How can an antibody grip a helical surface where acidic, basic and amide side chains alternate with small nonpolar patches? Polar groups that give up water need new partners, and the nonpolar patches need side chains that fit. The target here is the flagellar protein FliJ from Marinobacterium, and the binder is an antibody Fv.

Target sequence: MSRQRSQRLEVVLAVAERKRREAERFLAEARQRVSQGEQGIVQLENYLGEYQQQFTATGRQGVDIGALQARQAFMQKISDTMQQQEQALLQAREQVQQVQAYWQQTYAREKGIERLVEKARMDETRVKERKLQQELDERSQHVRPSYI

Starting Fv: VH: QVQLTESGPGLVAPSQSLSITCTVSGFSYLSLLVHWVRQPPGKGLEWLVVITSFGTTAYNSALKSRLSISKDNSKSQVFLKMNSLQTDDTAMYYCARNLIPYYWGQGTTLTVSS VL: DIELTQSPATLSVTPGDSVSLSCRASQSINFFLHWYQQKSHESPRLLIKYGDEGESGIPSRFSGSGSGTDFTLSINSVETEDFGMYFCQQDLSKPYTFGGGTKLEIK

The two are predicted to dock like this:
Amino acid sequence: MSRQRSQRLEVVLAVAERKRREAERFLAEARQRVSQGEQGIVQLENYLGEYQQQFTATGRQGVDIGALQARQAFMQKISDTMQQQEQALLQAREQVQQVQAYWQQTYAREKGIERLVEKARMDETRVKERKLQQELDERSQHVRPSYI
Amino acid sequence: QVQLTESGPGLVAPSQSLSITCTVSGFSYLSLLVHWVRQPPGKGLEWLVVITSFGTTAYNSALKSRLSISKDNSKSQVFLKMNSLQTDDTAMYYCARNLIPYYWGQGTTLTVSS
Amino acid sequence: DIELTQSPATLSVTPGDSVSLSCRASQSINFFLHWYQQKSHESPRLLIKYGDEGESGIPSRFSGSGSGTDFTLSINSVETEDFGMYFCQQDLSKPYTFGGGTKLEIK
Repeated sequence: MSRQRSQRLEVVLAVAERKRREAERFLAEARQRVSQGEQGIVQLENYLGEYQQQFTATGRQGVDIGALQARQAFMQKISDTMQQQEQALLQAREQVQQVQAYWQQTYAREKGIERLVEKARMDETRVKERKLQQELDERSQHVRPSYI
Repeated sequence: QVQLTESGPGLVAPSQSLSITCTVSGFSYLSLLVHWVRQPPGKGLEWLVVITSFGTTAYNSALKSRLSISKDNSKSQVFLKMNSLQTDDTAMYYCARNLIPYYWGQGTTLTVSS
Repeated sequence: DIELTQSPATLSVTPGDSVSLSCRASQSINFFLHWYQQKSHESPRLLIKYGDEGESGIPSRFSGSGSGTDFTLSINSVETEDFGMYFCQQDLSKPYTFGGGTKLEIK
């Protein structure tokens, strides 16, 4: 039994398909990290908004330098945290672009191998049809009517 | 609550320069990511520029030679400057916050007319 | 630049109808496609982010689908408050770009 070229290429295709599916899983994971990062920033913005509203609503009487300094220090911490999360989010978005590029490579490779498999099958079919036609022609020469 | 307010000159002559200010209120006076987007009357939206909380900027390449963006975190303000104004720069100008614009100002109308 | 083509340009419907709005990108933008609503004399309102994630406070009748180049915003049982303009926006590549919009109007 000869190993057909199409059968050998099908093994390569199965590996390429598995790599493409893996790339799809990586892309889904990267997308989730972006969504989670955005939710985190929104939560910090909401928390800060509630803090500002509560501070204003308590109706401060007179000026207390210590209380103002504590408020400024807290606001600075929250601002620093938001800045760090924004940068992390931008990095996570860049990772999605990198995984997308990898996925495109795996997709293109899979499609290229699919075309090679299809071509090999077509070539093999053509050879089989030509050989069968030869066999039929030879048999019809051997099975001639006894009398014309 | 986060609120954005645009302010600008309203009416400007062609070839002049303009500055539009976006003031962010509510919180976070020290860290701002802000987009500028414009909308000509009766038309769609055109993204102009973004400035990140770290001061990194990215401009619409078609307008980059005429635009600049800067910010003053201590005042919670972002500034858009545009040079060489023409009548087709007439539009509503919006500032918007977050990486995917979620908080939008009410907009300020710029009319460029002689 | 990545061009976003929205269709149809105008969609006339009766309240209660279900509709779909199309946005097609000139090249793959993965899931970096967002949908906005803009009513007359108002600022844009973010509805859907990343193709299919409904923003907080958006009615559940709005849903998004698609990835790559073809995206759809679906409105199940249109209400009178839904009439207005709808824009798609991509932010995979700078410059960020918006589609030309679809006007949803009462028949």

All structures are computed, and the effect of each sequence change is inferred from the modelled interface rather than measured. Numbering is sequential along each chain, and residues without a heavy-chain or light-chain label belong to the target. Each mutant is compared with the parent, the best design so far.

What does heavy-chain Ile100→Leu + light-chain Glu53→Tyr do to the starting design?

Prediction: The pair is expected to hurt. In the parent, heavy-chain Ile100 rests against Glu38, while light-chain Glu53 forms a salt bridge with Arg31 and a hydrogen bond to Ser35. Tyrosine cannot supply that negative charge, but the mutant has no reliable placement from which to judge either edit.

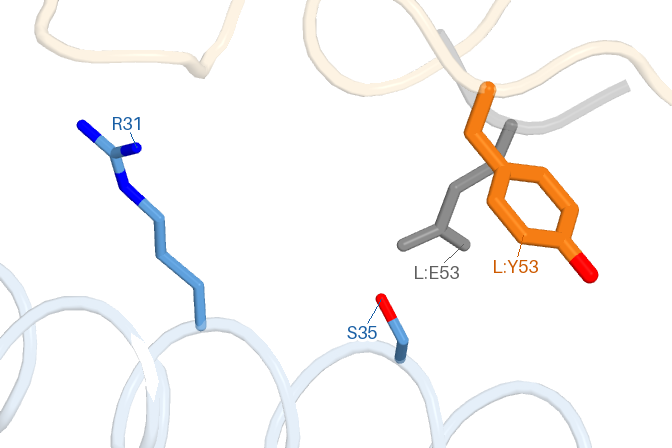
Light-chain Glu53→Tyr beside Arg31 and Ser35, with the old side chain gray, the new one orange and target residues blue. Only one of the repeated predictions is pictured each time, with dashes for its possible hydrogen bonds; the description keeps to bonds found in a majority of the models.

How does heavy-chain Ser28→Val + Tyr103→Asn fare?

Prediction: The modelled interface is about as good, and the parent stays. Heavy-chain position 28 has no lasting contact with either side chain, and heavy-chain 103 gives up only a glancing touch on Glu45, so there is probably little to lose.

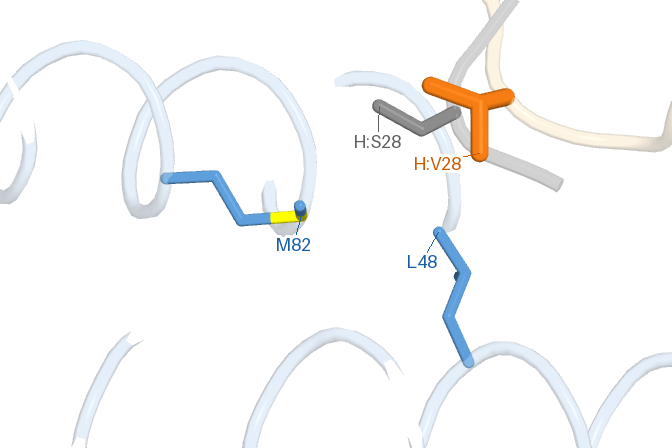
Heavy-chain Ser28→Val, shown with Leu48 and Met82.

What follows from heavy-chain Phe54→Ser + Ile100→Tyr + light-chain Phe31→Leu + Phe32→Tyr?

Prediction: The modelled interface deteriorates. Heavy-chain Ser54 loses the ring's packing on Gln87, and heavy-chain Tyr100 only grazes Glu38. The edited light-chain residues keep Arg31 and Arg93, respectively, but leave Val96. Reduced nonpolar coverage may explain the result.

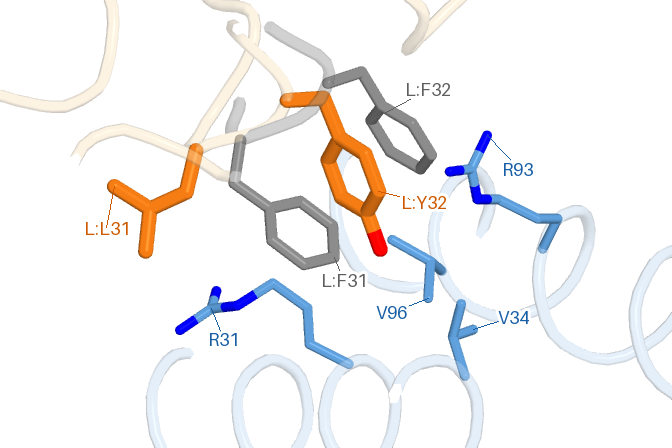
Light-chain Phe31→Leu + Phe32→Tyr, shown with Arg31, Val34, Arg93 and Val96.

What about heavy-chain Gly26→Leu + Phe27→Leu + Ile100→Leu + light-chain Asp91→Thr?

Prediction: This is computed to be strongly unfavorable, with no dependable binding geometry. The edits remove the heavy-chain Phe27 ring that lay on Leu48 and Gly49, and the light-chain Asp91 charge that paired with Arg93. They also alter the heavy-chain residues near Gln52 and Glu38, so no single cause can be named.

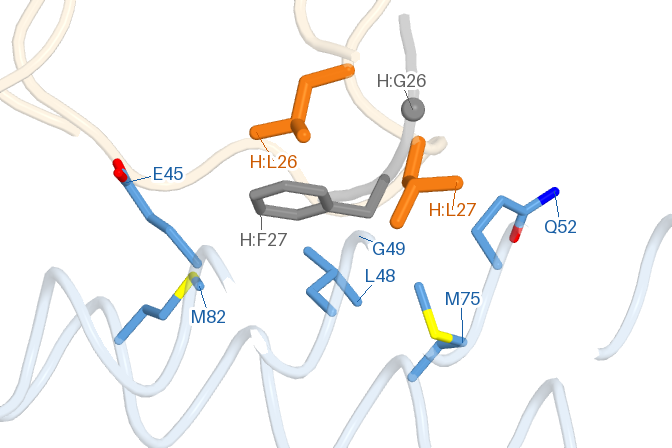
Heavy-chain Gly26→Leu + Phe27→Leu, shown with Glu45, Leu48, Gly49, Gln52, Met75 and Met82.

How does the complex respond to light-chain Tyr50→Leu + Asp91→Gly?

Prediction: These edits are expected to hurt. Light-chain Tyr50 covered Val34 and hydrogen-bonded to Glu38 and Arg93. With its hydroxyl and the light-chain Asp91 carboxylate gone, the Fv docks differently, placing light-chain Leu50 on Tyr47 and Phe74. The polar groups around Arg93 may help fix the original orientation.

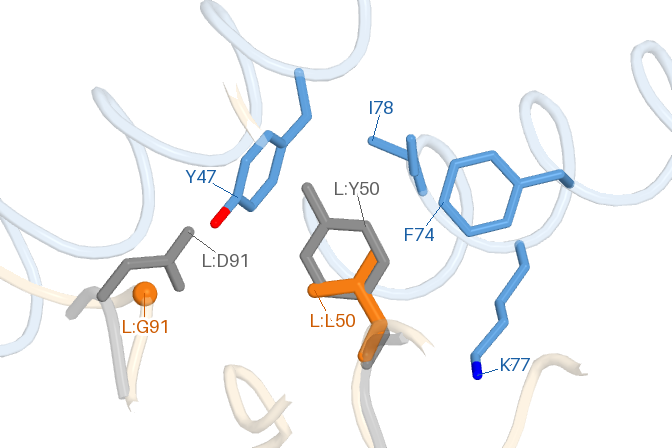
Light-chain Tyr50→Leu + Asp91→Gly near Tyr47, Phe74, Lys77 and Ile78, with the old binder laid onto the new pose.

What does heavy-chain Asn98→His do alone?

Prediction: The modelled interface improves, and this mutant becomes the parent. Histidine keeps asparagine's hydrogen bond to Glu45 and adds packing against Val42 and Glu45. A polar ring plausibly suits this spot because it can serve an acid and a nonpolar neighbor together.

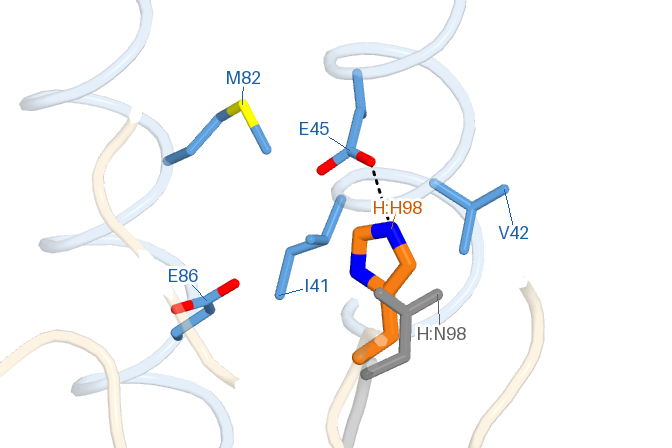
Heavy-chain Asn98→His, shown with Ile41, Val42, Glu45, Met82 and Glu86.

What is the effect of heavy-chain Gly26→Ser + light-chain Asp52→Glu + Glu53→Ser + Asp91→Ala?

Prediction: The combination is computed to be unfavorable. The light-chain salt bridges from positions 52 and 53 to Arg31, and from 91 to Arg93, disappear. The Fv reorients, with light-chain Ser53 on Gln76 and heavy-chain Ser26 bonded to Arg93. Removing acids that face arginines probably undermines the old arrangement.

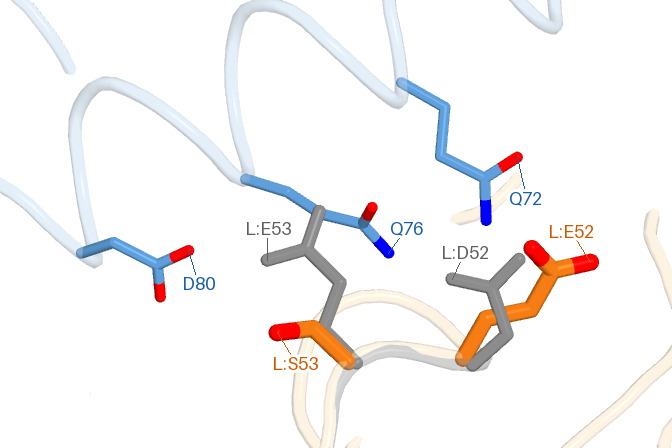
Light-chain Asp52→Glu + Glu53→Ser near Gln72, Gln76 and Asp80, with the old binder laid onto the new pose.

Does heavy-chain Tyr103→Ser + light-chain Tyr50→Trp change the picture?

Prediction: The modelled interface deteriorates, and the Fv shifts. In this parent, heavy-chain Tyr103 lies against Glu45 and hydrogen-bonds to Asn46, while serine holds neither. Light-chain Trp50 still covers Val34 but leaves Ser35 and Glu38, perhaps because its larger ring sits differently.

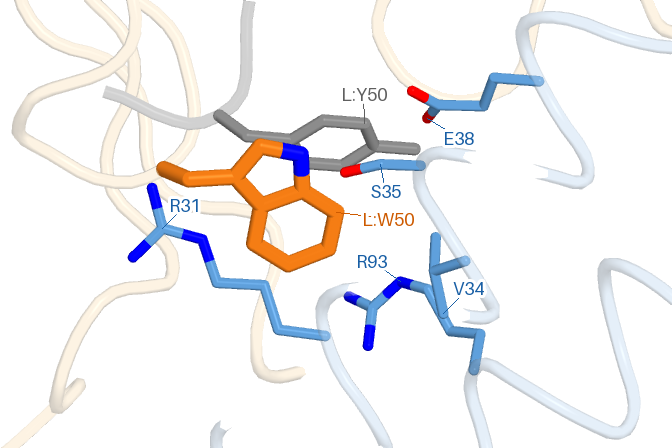
Light-chain Tyr50→Trp, shown with Arg31, Val34, Ser35, Glu38 and Arg93.

What happens with heavy-chain Tyr102→Arg + Tyr103→Lys?

Prediction: The pair is expected to help, and both edits carry forward. Heavy-chain Arg102 preserves the packing on Val42 and adds a salt bridge to Glu38. Heavy-chain Lys103 only brushes Glu45 and Asn46, where tyrosine made firmer contact. Positive charge probably suits this acidic stretch, though the edits' shares cannot be separated.

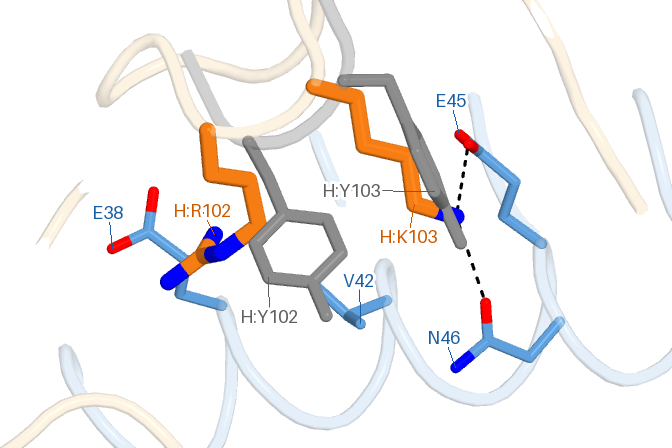
Heavy-chain Tyr102→Arg + Tyr103→Lys, shown with Glu38, Val42, Glu45 and Asn46.

Where does heavy-chain Leu33→Phe + light-chain Phe31→Asp lead?

Prediction: The computed result is much the same, so neither edit is kept. Heavy-chain Phe33 extends its packing from Glu86 to Leu90. Light-chain Asp31 gains a salt bridge to Arg31 but abandons Val96. Gains and losses may cancel.

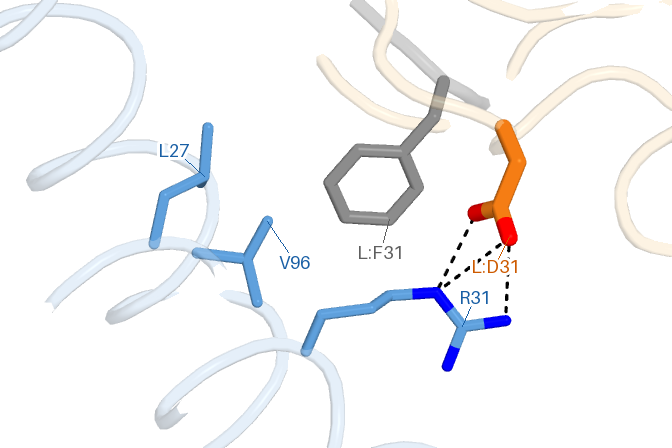
Light-chain Phe31→Asp, shown with Leu27, Arg31 and Val96.

How does light-chain Asp52→Lys + Asp91→Phe compare?

Prediction: This mutant is computed to be unfavorable. Light-chain Lys52 brings a like charge toward Arg31 and finds no stable contact, and light-chain Glu53 loses its salt bridge there too. Light-chain Phe91 retains the backbone hydrogen bond to Arg93 but cannot pair with its charge. Poorer charge matching is the likely cost.

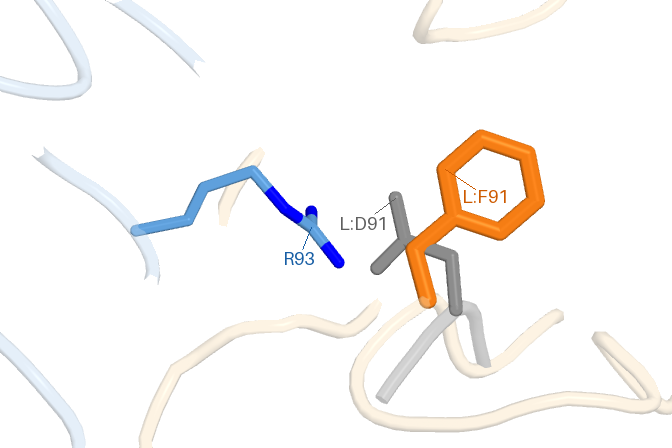
Light-chain Asp91→Phe, shown with Arg93.

What comes of heavy-chain Tyr29→Arg + Arg97→Leu?

Prediction: The modelled interface holds roughly level, and the parent stays. Heavy-chain Tyr29 only skimmed Gln76 and Ser79, whereas arginine forms a salt bridge with Asp80 and a hydrogen bond to Gln83. Heavy-chain Leu97 gives up the salt bridge to Glu45, which may offset that gain.

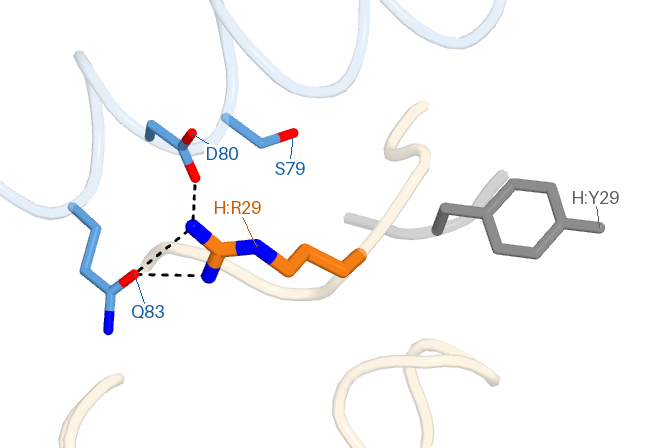
Heavy-chain Tyr29→Arg, shown with Ser79, Asp80 and Gln83.

And heavy-chain Leu30→Tyr by itself?

Prediction: It is expected to make little difference and is not retained. The ring stays on Ser79 and exchanges Leu48 for Met82, apparently an even trade of nonpolar partners.

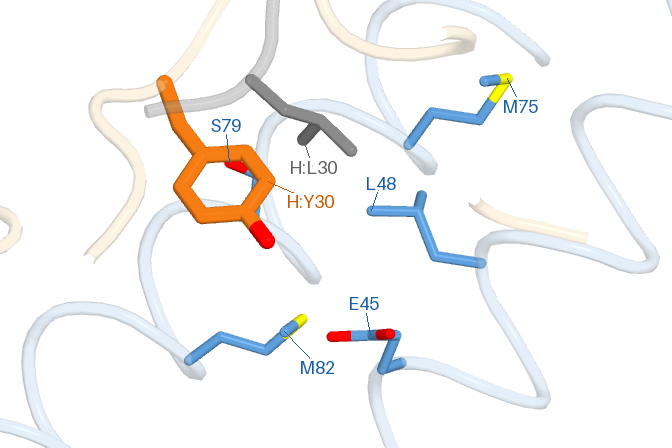
Heavy-chain Leu30→Tyr, shown with Glu45, Leu48, Met75, Ser79 and Met82.

What results from heavy-chain Tyr29→Arg + light-chain Asn30→Asp?

Prediction: The pair is computed to be favorable and gives the new parent. Light-chain Asn30 lay against Gln100, while aspartate forms a salt bridge with Arg31, although light-chain Asp52 loses its own. Heavy-chain Arg29 this time merely grazes Gln72 and Gln76. The acid may be better placed at light-chain 30, but these contacts do not clearly explain the gain.

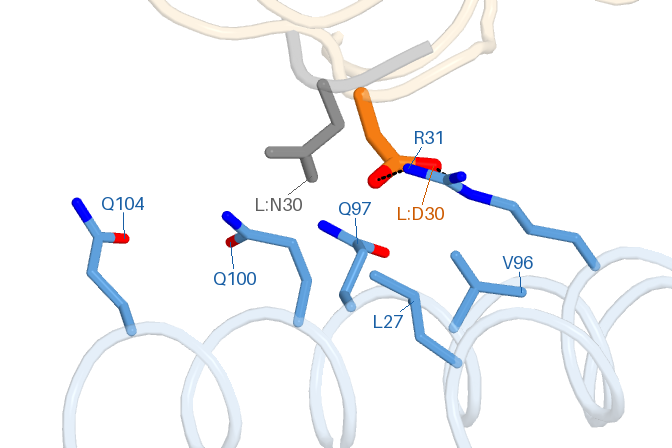
Light-chain Asn30→Asp, shown with Leu27, Arg31, Val96, Gln97, Gln100 and Gln104.

What does heavy-chain Leu33→Ser + Phe54→Met + light-chain Phe31→Tyr + Leu92→His bring?

Prediction: The modelled interface improves, and all four edits are kept. Heavy-chain Ser33 replaces packing on Glu86 with side-chain and backbone hydrogen bonds. Heavy-chain Met54 stays on Gln83 and Gln87 but leaves Leu90. Light-chain Tyr31 keeps Arg31 and trades Val34 for Val96, while light-chain His92 adds a backbone hydrogen bond to its packing on Gln97. Better polar pairing may be responsible, though no edit is isolated.

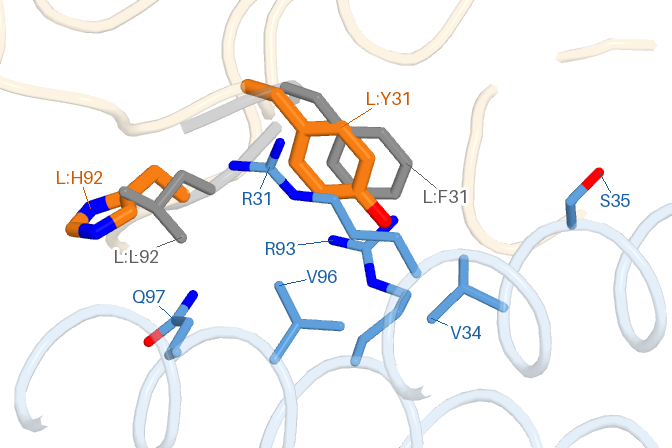
Light-chain Phe31→Tyr + Leu92→His, shown with Arg31, Val34, Ser35, Arg93, Val96 and Gln97.

This last mutant is the best overall, with a confidently modelled interface predicted to be far better than the starting one.

Final Fv: VH: QVQLTESGPGLVAPSQSLSITCTVSGFSRLSLSVHWVRQPPGKGLEWLVVITSMGTTAYNSALKSRLSISKDNSKSQVFLKMNSLQTDDTAMYYCARHLIPRKWGQGTTLTVSS VL: DIELTQSPATLSVTPGDSVSLSCRASQSIDYFLHWYQQKSHESPRLLIKYGDEGESGIPSRFSGSGSGTDFTLSINSVETEDFGMYFCQQDHSKPYTFGGGTKLEIK

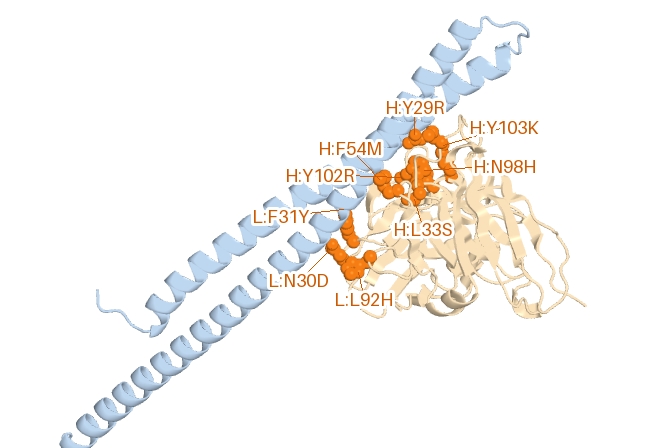
The final complex, with the target pale blue, the binder pale orange and side chains that differ from the start as orange spheres.

The predictions favor matching charges patch by patch. Glu38 and Glu45 suit basic side chains at heavy-chain 97, 102 and 103, with a hydrogen-bonding histidine at heavy-chain 98. Arg31 and Arg93 suit acids at light-chain 30 and 91, and Glu86 accepts hydrogen bonds from serines at heavy-chain 33 and 53.

Between these polar anchors, the favored design keeps aromatic rings at light-chain 31, 32 and 50 over Val96 and Val34, and leucine at heavy-chain 99 against Leu89 and Leu90. The predictions argue against stripping acids from the light-chain loops or replacing light-chain Tyr50 or heavy-chain Ile100. Every mutant lacking light-chain Asp91 fares worse, though this caution, like the others, rests on edits made in combination.